User: The target is a LuxR family transcriptional regulator from Actinomycetes: MTTPPTAPLLSRQDLTLLSLIAGGLQLDVVARRLGVSERTLRRRVRRVCDRIGVIAPIEAVVWAVRRGLI

The starting antibody Fv, with heavy (HC) and light (LC) chains each numbered sequentially: VH: EVQLLESGGGLVQPGGSLRLSCAVSGISIDDYDLNWVRQAPGKGLEWIGIILDAGNINYATWAKGRFTISRDNSKNTVYLQMNSLRAEDTAVYYCARLVGGVPPGSPRNLWGQGTLVTVSS VL: DIQMTQSPSSVSASVGDRVTITCQSSPSSSQILFSWYQQKPGKAPKLLIYEASNLASGVPSRFSGSGSGTDFTLTISSLQPEDFATYYCGGLYLDTAQFTFGGGTKVEIK

Predicted starting complex, target first:
């Protein structure tokens, strides 16, 4: 398998995750929809927050909406 | 408390190779992005590349081909392999978190101390 | 492909002066995460401002950041003796996770 030459900072999966949260779904529901454990989901949310420099998941959603990413 | 510690710098002849290490404590490297940055004496900061938490690696255009970033999760360590070294590669090399929030409980020092690489005949 | 044009390259100012440093990113497309760093001689840089305008923990309020799109500004409202240092802007493009520093601005106390 060849590795892509570059990868975006926020993956399509990251943006999908934020869209589901923006839709008002609880994290356990989002986790089930994405086929991952709730622990894994919370870790992904934290990673997204750290990458963009926010603390709470709602801040990441607002950040993404303002930038037109979701 | 999060700390980043570079090592492996030293004197190397032109055309030589050197591997730098960034030992990470206080966080897991598979949870956070890490960058390599260099600074030639008296010069500005120059970004080399990033290893993302998922393991994807992006390089500055000038670094691609000669410099390789890798990691060893069991040692919580990120590496920079440098090949075909030239005099202009003489610099202090840092590992760092560049953009994003500060992890909870982390000190303001998200940069390592740096390790000096000197490429000289 | 990212370029960060930082100006001025140096500033000579007195304690109490207002100092303004600017950065312009190129190309003008795409989303970036914009930040400012301070470096004192012999030390690693430290983060001052992230996401263009947010002060990092422990950074004095005399530092402020502003700007959006391609034009960003760091302001020191009342320069203090400990503020003489070199300042760098930096930007991370979301699409490619490519990062670039500006050329730096050396602030010297007159």
């Amino acid at each position: 398998m060849t590795t892509p030459p570059t990868a975006p900072l926020l993956s399509r999966q990251d943006l999908t995750l934020l869209s589901l949260i923006a839709g008002g779904l609880q994290l356990d529901v989002v986790a089930r929809r994405l086929g991952v454990s709730e622990r894994t989901l919370r870790r992904r949310v934290r990673r997204v927050c750290d990458r963009i420099g926010v603390i709470a998941p709602i801040e990441a959603v607002v950040w993404a909406v303002r930038r037109g990413l979701i | 408390e999060v700390q980043l510690l570079e090592s492996g710098g030293g004197l190397v002849q032109p055309g030589g190779s050197l591997r730098l290490s960034c030992a990470v404590s206080g966080i897991s490297i598979d949870d956070y992005d890490l960058n390599w940055v260099r600074q030639a004496p008296g010069k500005g900061l120059e970004w080399i590349g990033i290893i993302l938490d998922a393991g994807n690696i992006n390089y500055a255009t000038w670094a691609k081909g000669r410099f390789t970033i890798s990691r060893d999760n069991s040692k919580n360590t990120v590496y920079l392999q440098m090949n075909s070294l030239r005099a202009e590669d003489t610099a202090v090399y840092y590992c760092a978190r560049l953009v994003g929030g500060v992890p909870p409980g982390s000190p303001r020092n998200l940069w390592g101390q740096g390790t000096l690489v000197t490429v000289s005949s | 492909d990212i370029q960060m044009t930082q100006s001025p390259s140096s500033v000579s100012a007195s304690v109490g002066d207002r100092v303004t440093i600017t950065c312009q990113s190129s190309p003008s497309s795409s989303q970036i995460l914009f930040s400012w760093y301070q470096q004192k001689p012999g030390k690693a840089p430290k983060l001052l401002i992230y996401e263009a305008s947010n002060l990092a923990s422990g950074v004095p309020s005399r530092f402020s950041g502003s700007g959006s799109g391609t034009d960003f500004t760091l302001t020191i409202s009342s320069l203090q003796p400990e503020d003489f240092a070199t300042y760098y802007c930096g930007g991370l493009y979301l699409d490619t996770a490519q990062f670039t520093f500006g050329g730096g601005t050396k602030v010297e106390i007159k």

Advisor: All structures and binding outcomes here are predictions, with no affinity measurements behind them.

User: What does HC G100A with LC D95G/T96L do?

Advisor: It ranks far worse than the starting design. HC Gly100 lies lightly against target Asp50 to Gly53, and both LC residues skim target Ala7 and Pro8. The variant has no reliable pose, which such faint contacts do not explain.

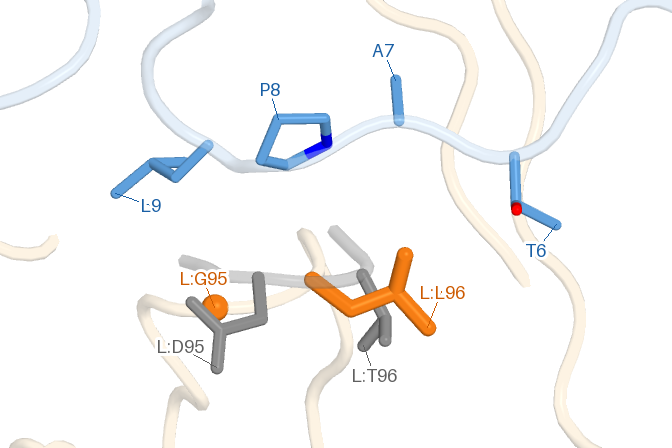
LC D95G/T96L beside target Thr6 to Leu9, with old side chains gray, new ones orange and target residues blue. In every panel, a dashed line is a polar contact in that particular model; the text goes by what most predictions agree on, which may be fewer bonds.

User: And LC I32N/L33D?

Advisor: This is predicted to weaken binding greatly, leaving the pose uncertain. LC Ile32 hydrogen-bonds through its backbone to target Arg67, and LC Leu33 rests on target Trp63. A charged aspartate probably suits that aromatic surface poorly, though either mutation could be responsible.

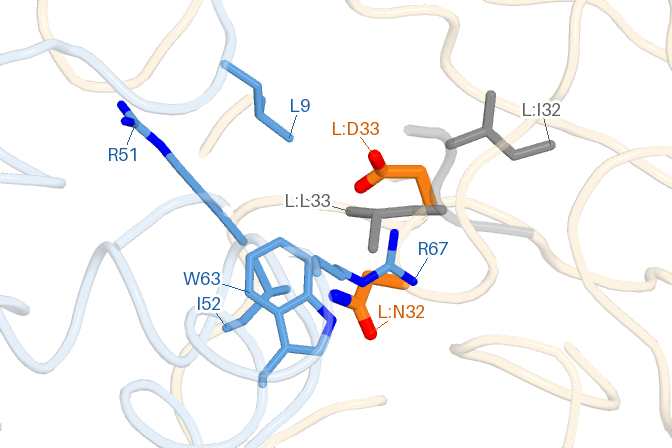
LC I32N/L33D on the earlier pose, near target Trp63 and Arg67.

User: What about HC N58L/G100L/P104F?

Advisor: It ranks far lower and cannot be placed with confidence. HC Asn58 contacts target Thr6 and hydrogen-bonds to the backbone of target Ala7, a bond leucine's side chain cannot make. The other mutations add bulk to CDR-H3 and may also contribute.

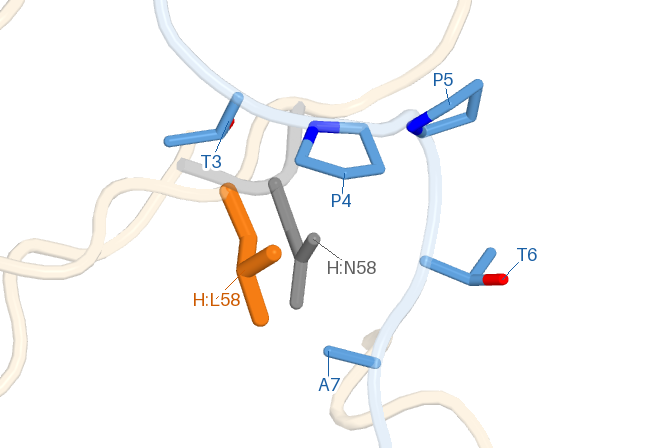
HC N58L beside target Thr3 to Ala7.

User: How does HC Y32G/G101E fare?

Advisor: Binding is predicted to be much weaker, with no dependable pose. Glycine removes the HC Tyr32 side chain, which lies against target Asp50 and hydrogen-bonds to target Arg46. HC Gly101 shares a backbone hydrogen bond with that aspartate, so glutamate here may bring like charges together.

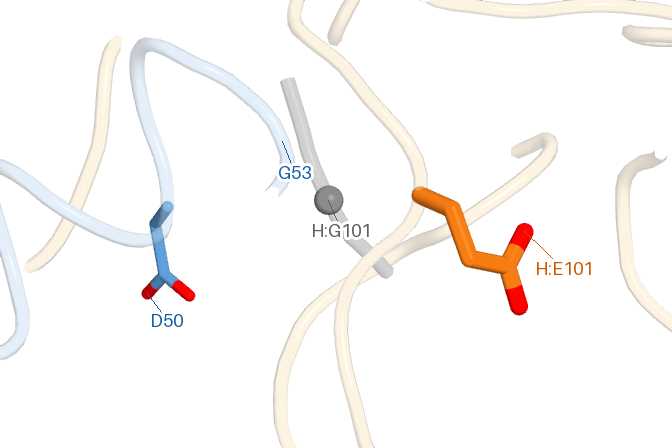
HC G101E on the earlier pose, near target Asp50 and Gly53.

User: And HC Y32G with LC L92Y/D95L?

Advisor: The variant ranks far worse, its placement unresolved. Besides removing HC Tyr32, it puts a larger ring where LC Leu92 meets target Leu9, possibly crowding that hydrophobic contact. LC Asp95 only grazes the target.

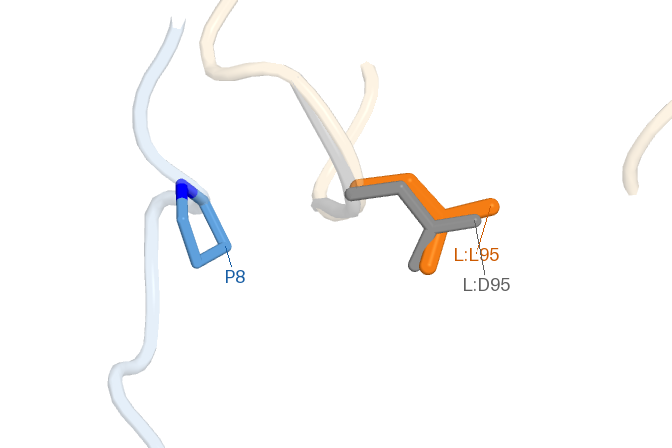
LC D95L on the earlier pose, near target Pro8.

User: What happens with HC D31G/V99N/P104R?

Advisor: It is predicted to bind more tightly and becomes the incumbent. Where HC Pro104 had no steady contact, arginine reaches target Ile55 and forms a salt bridge with target Glu59. HC Leu52 gains contact with target Arg51, and HC Arg97 hydrogen-bonds to the backbone of target Asp50.

Glycine gives up HC Asp31's salt bridges to target Arg43 and Arg47, and HC Asp53 loses its own to target Arg47 and Arg51. HC Asn99 has no steady partner. The new contacts seem to outweigh the losses, but no mutation is isolated.

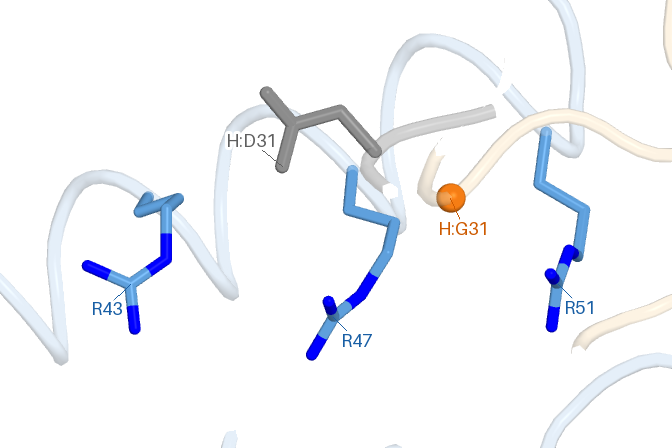
HC D31G beside target Arg43, Arg47 and Arg51.

User: What about HC L52P/N56Y with LC L94D?

Advisor: It ranks far below the incumbent and yields no trustworthy pose. LC Leu94 nestles against target Leu9 and Trp63, where a charge is probably unwelcome. Proline may disturb HC Leu52's backbone bond to target Arg51, while tyrosine enlarges a residue touching target Ala7.

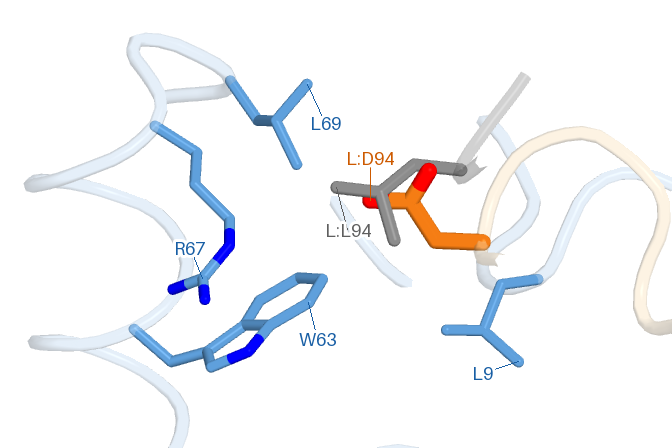
LC L94D among target Leu9, Trp63, Arg67 and Leu69.

User: And HC G31W/N58S?

Advisor: Much weaker binding is predicted, and the pose is unclear. Tryptophan may crowd target Arg47 and Arg51, which HC Gly31 merely brushes. Serine may be too short to keep HC Asn58's bond to target Ala7.

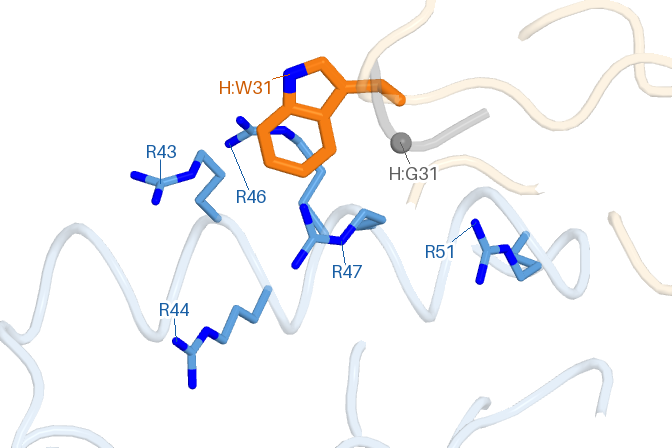
HC G31W on the earlier pose, near target Arg43, Arg44, Arg46, Arg47 and Arg51.

User: How about HC G31M with LC L94V/A97F?

Advisor: This ranks far worse, without a credible pose. Valine shortens the side chain by which LC Leu94 reaches target Leu9 and Trp63. Methionine and phenylalanine add bulk near target Arg47 and Pro8, respectively, so poor fit is plausible at any of these sites.

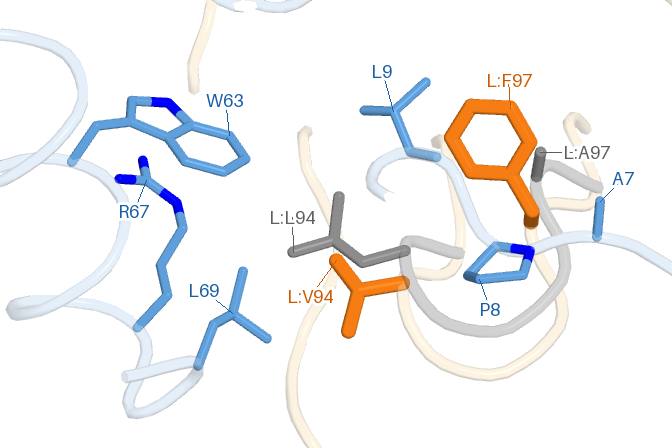
LC L94V/A97F on the earlier pose, near target Ala7 to Leu9 and Trp63.

User: What does HC G100Y with LC A97I/Q98N do?

Advisor: It is predicted to bind far more weakly, with no settled placement. The original residues make only glancing contacts, with target Arg51 and Gly53 on the HC side and target Thr6 to Leu9 on the LC side. These do not explain the drop, although larger side chains could distort the loops.

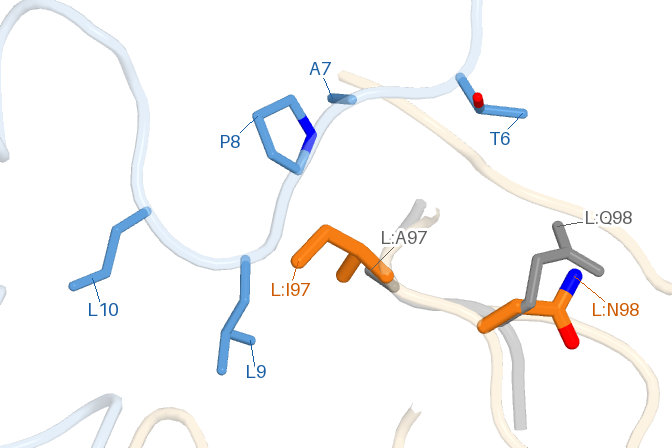
LC A97I/Q98N on the earlier pose, beside target Thr6 to Leu10.

User: And HC D33Y/L52Q/G101Q?

Advisor: The variant ranks lower. All the new residues hydrogen-bond to target Arg51, and HC Tyr33 also reaches target Leu9 and Asp50, while HC Gln52 engages target Arg47. However, HC Asn56 and Asn58 let go of target Thr6 and Ala7. Added bonds around the helix apparently fail to compensate for loosening the N-terminal loop.

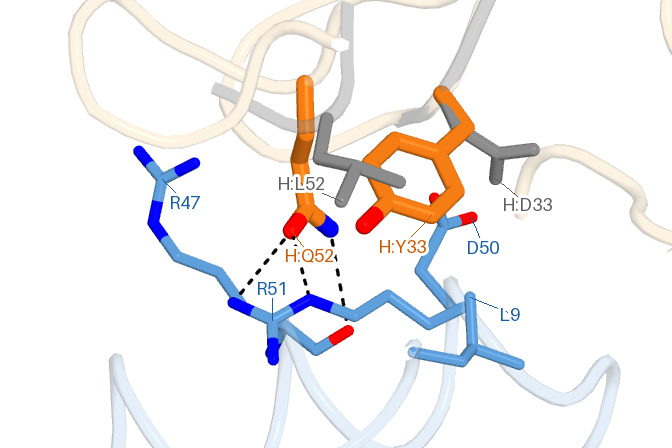
HC D33Y/L52Q near target Leu9, Arg47, Asp50 and Arg51, with the old binder laid onto the new pose.

User: What about HC N58L with LC L33Q?

Advisor: It is predicted to weaken binding sharply, and the pose is unreliable. The mutations remove the amide that bonds to target Ala7 and put a polar group against target Trp63. Either mismatch could account for the loss.

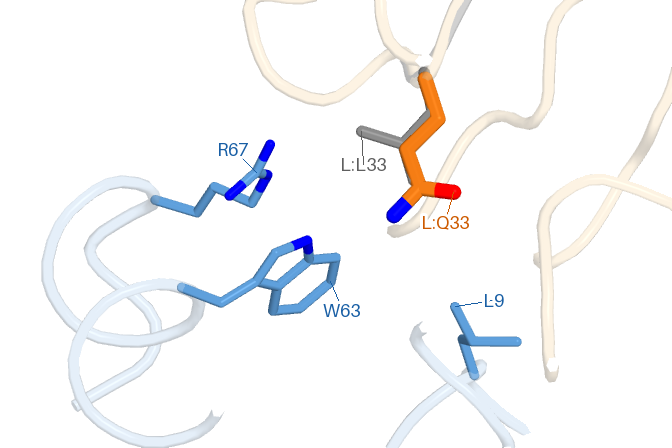
LC L33Q on the earlier pose, near target Leu9, Trp63 and Arg67.

User: How does HC Y32R/R104K compare?

Advisor: It ranks higher and is the new incumbent. HC Arg32 keeps tyrosine's contact with target Asp50 and adds a salt bridge. HC Arg97 now pairs with that aspartate too, and HC Asp53 regains its bridge to target Arg51. HC Lys104 loses the bridge to target Glu59 and only skims target Ile55, so charge pairing around target Asp50 is the likelier benefit.

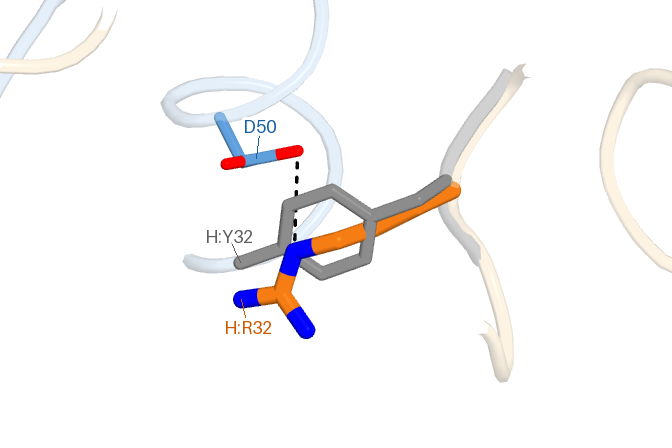
HC Y32R beside target Asp50.

User: And HC R32Y/K104P with LC D95Y?

Advisor: This ranks far worse. HC Tyr32 offers target Asp50 a hydrogen bond in place of the salt bridge, and HC Pro104 has no steady contact. LC Tyr95 reaches target Leu69, but LC Gln31 no longer lies against target Arg67. The lost charge pair probably explains only part of the drop.

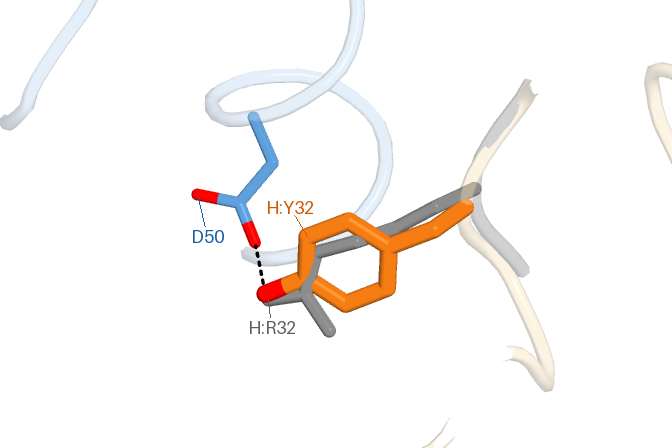
HC R32Y next to target Asp50.

User: What happens with HC N58V/R97S/K104M?

Advisor: Weaker binding is predicted. HC Val58 still touches target Thr6 but loses the bond to target Ala7. HC Ser97 gives up arginine's salt bridge and hydrogen bond to target Asp50, while HC Met104, like lysine, grazes target Ile55. New backbone bonds from HC Gly101 and LC Ala97 apparently do not make up the difference.

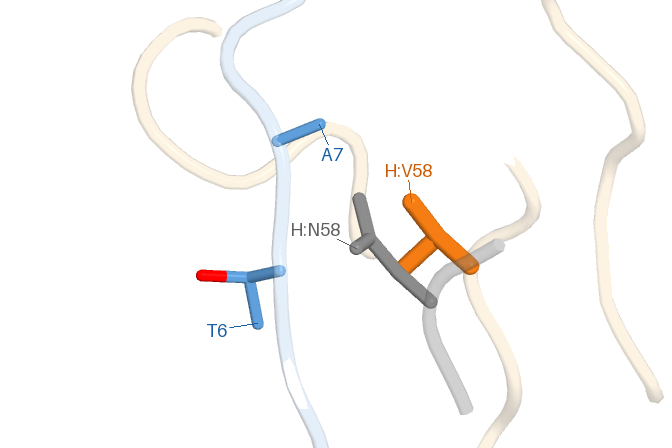
HC N58V beside target Thr6 and Ala7.

User: How about HC V102S/K104R?

Advisor: It is predicted to strengthen binding and takes over as the incumbent. HC Val102 only brushed target Gly53, whereas serine forms a backbone-to-backbone hydrogen bond with it. Both new residues settle against target Ile55. HC Ser106 and Arg108 gain hydrogen bonds to target Asp50, while HC Arg97 and Asn99 lose theirs to the target backbone, suggesting that CDR-H3 reseats itself.

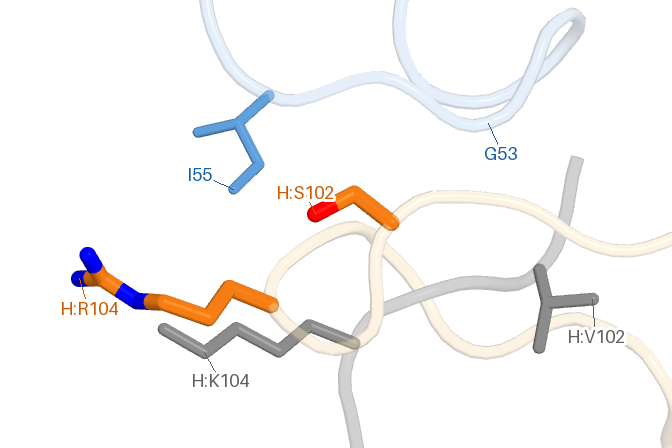
HC V102S/K104R beside target Gly53 and Ile55, with the old binder laid onto the new pose.

User: And HC S102V/R108F?

Advisor: It ranks lower. Valine loses the contacts with target Gly53 and Ile55 that serine strengthened, and phenylalanine loses HC Arg108's bond to the backbone of target Asp50. HC Ser106 also releases that aspartate, though the earlier HC Arg97 and Asn99 bonds return. This fits serine favoring the reseated loop, without isolating its effect.

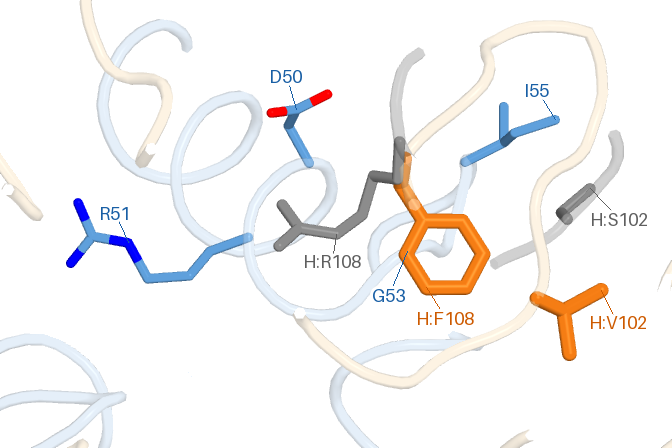
HC S102V/R108F near target Asp50, Arg51, Gly53 and Ile55.

User: Which design is best overall?

Advisor: The incumbent, carrying HC D31G/Y32R/V99N/V102S/P104R and an unchanged LC, ranks far better than the start and has a confidently predicted interface.

Its sequence is: VH: EVQLLESGGGLVQPGGSLRLSCAVSGISIDGRDLNWVRQAPGKGLEWIGIILDAGNINYATWAKGRFTISRDNSKNTVYLQMNSLRAEDTAVYYCARLNGGSPRGSPRNLWGQGTLVTVSS VL: DIQMTQSPSSVSASVGDRVTITCQSSPSSSQILFSWYQQKPGKAPKLLIYEASNLASGVPSRFSGSGSGTDFTLTISSLQPEDFATYYCGGLYLDTAQFTFGGGTKVEIK

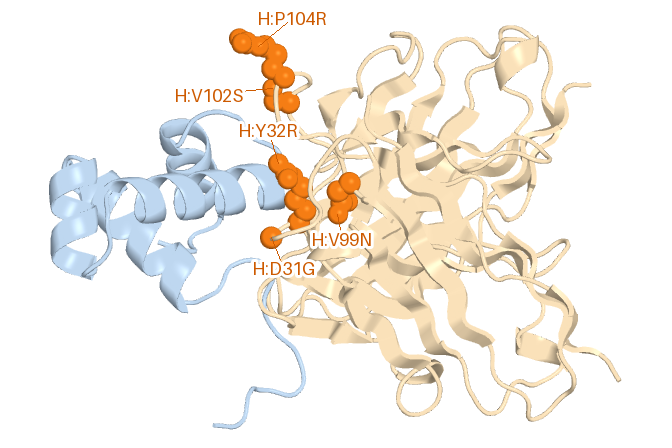
The whole final complex, with the target pale blue, the binder pale orange and side chains that differ from the start as orange spheres.

User: What does this target want from a binder?

Advisor: The predictions favor arginines at HC 32 and 97 around target Asp50, supported by HC Ser106 and Arg108, and aspartates at HC 33 and 53 facing target Arg51 and Arg47. They favor a small serine at HC 102 beside target Gly53, and a long arginine at HC 104 against target Ile55. HC Asn56 and Asn58 hold the target's N-terminal loop.

On the LC, leucines at 33, 92 and 94 cover target Leu9 and Trp63, while Gln31 and Glu51 supply polar partners for target Arg67.

Variants rank worse when they make those leucines polar or change their size, replace HC Asn58, or enlarge HC Gly31, HC Gly100, HC Gly101 or LC Ala97. Since every mutation comes with others, these are patterns to avoid rather than proven individual effects.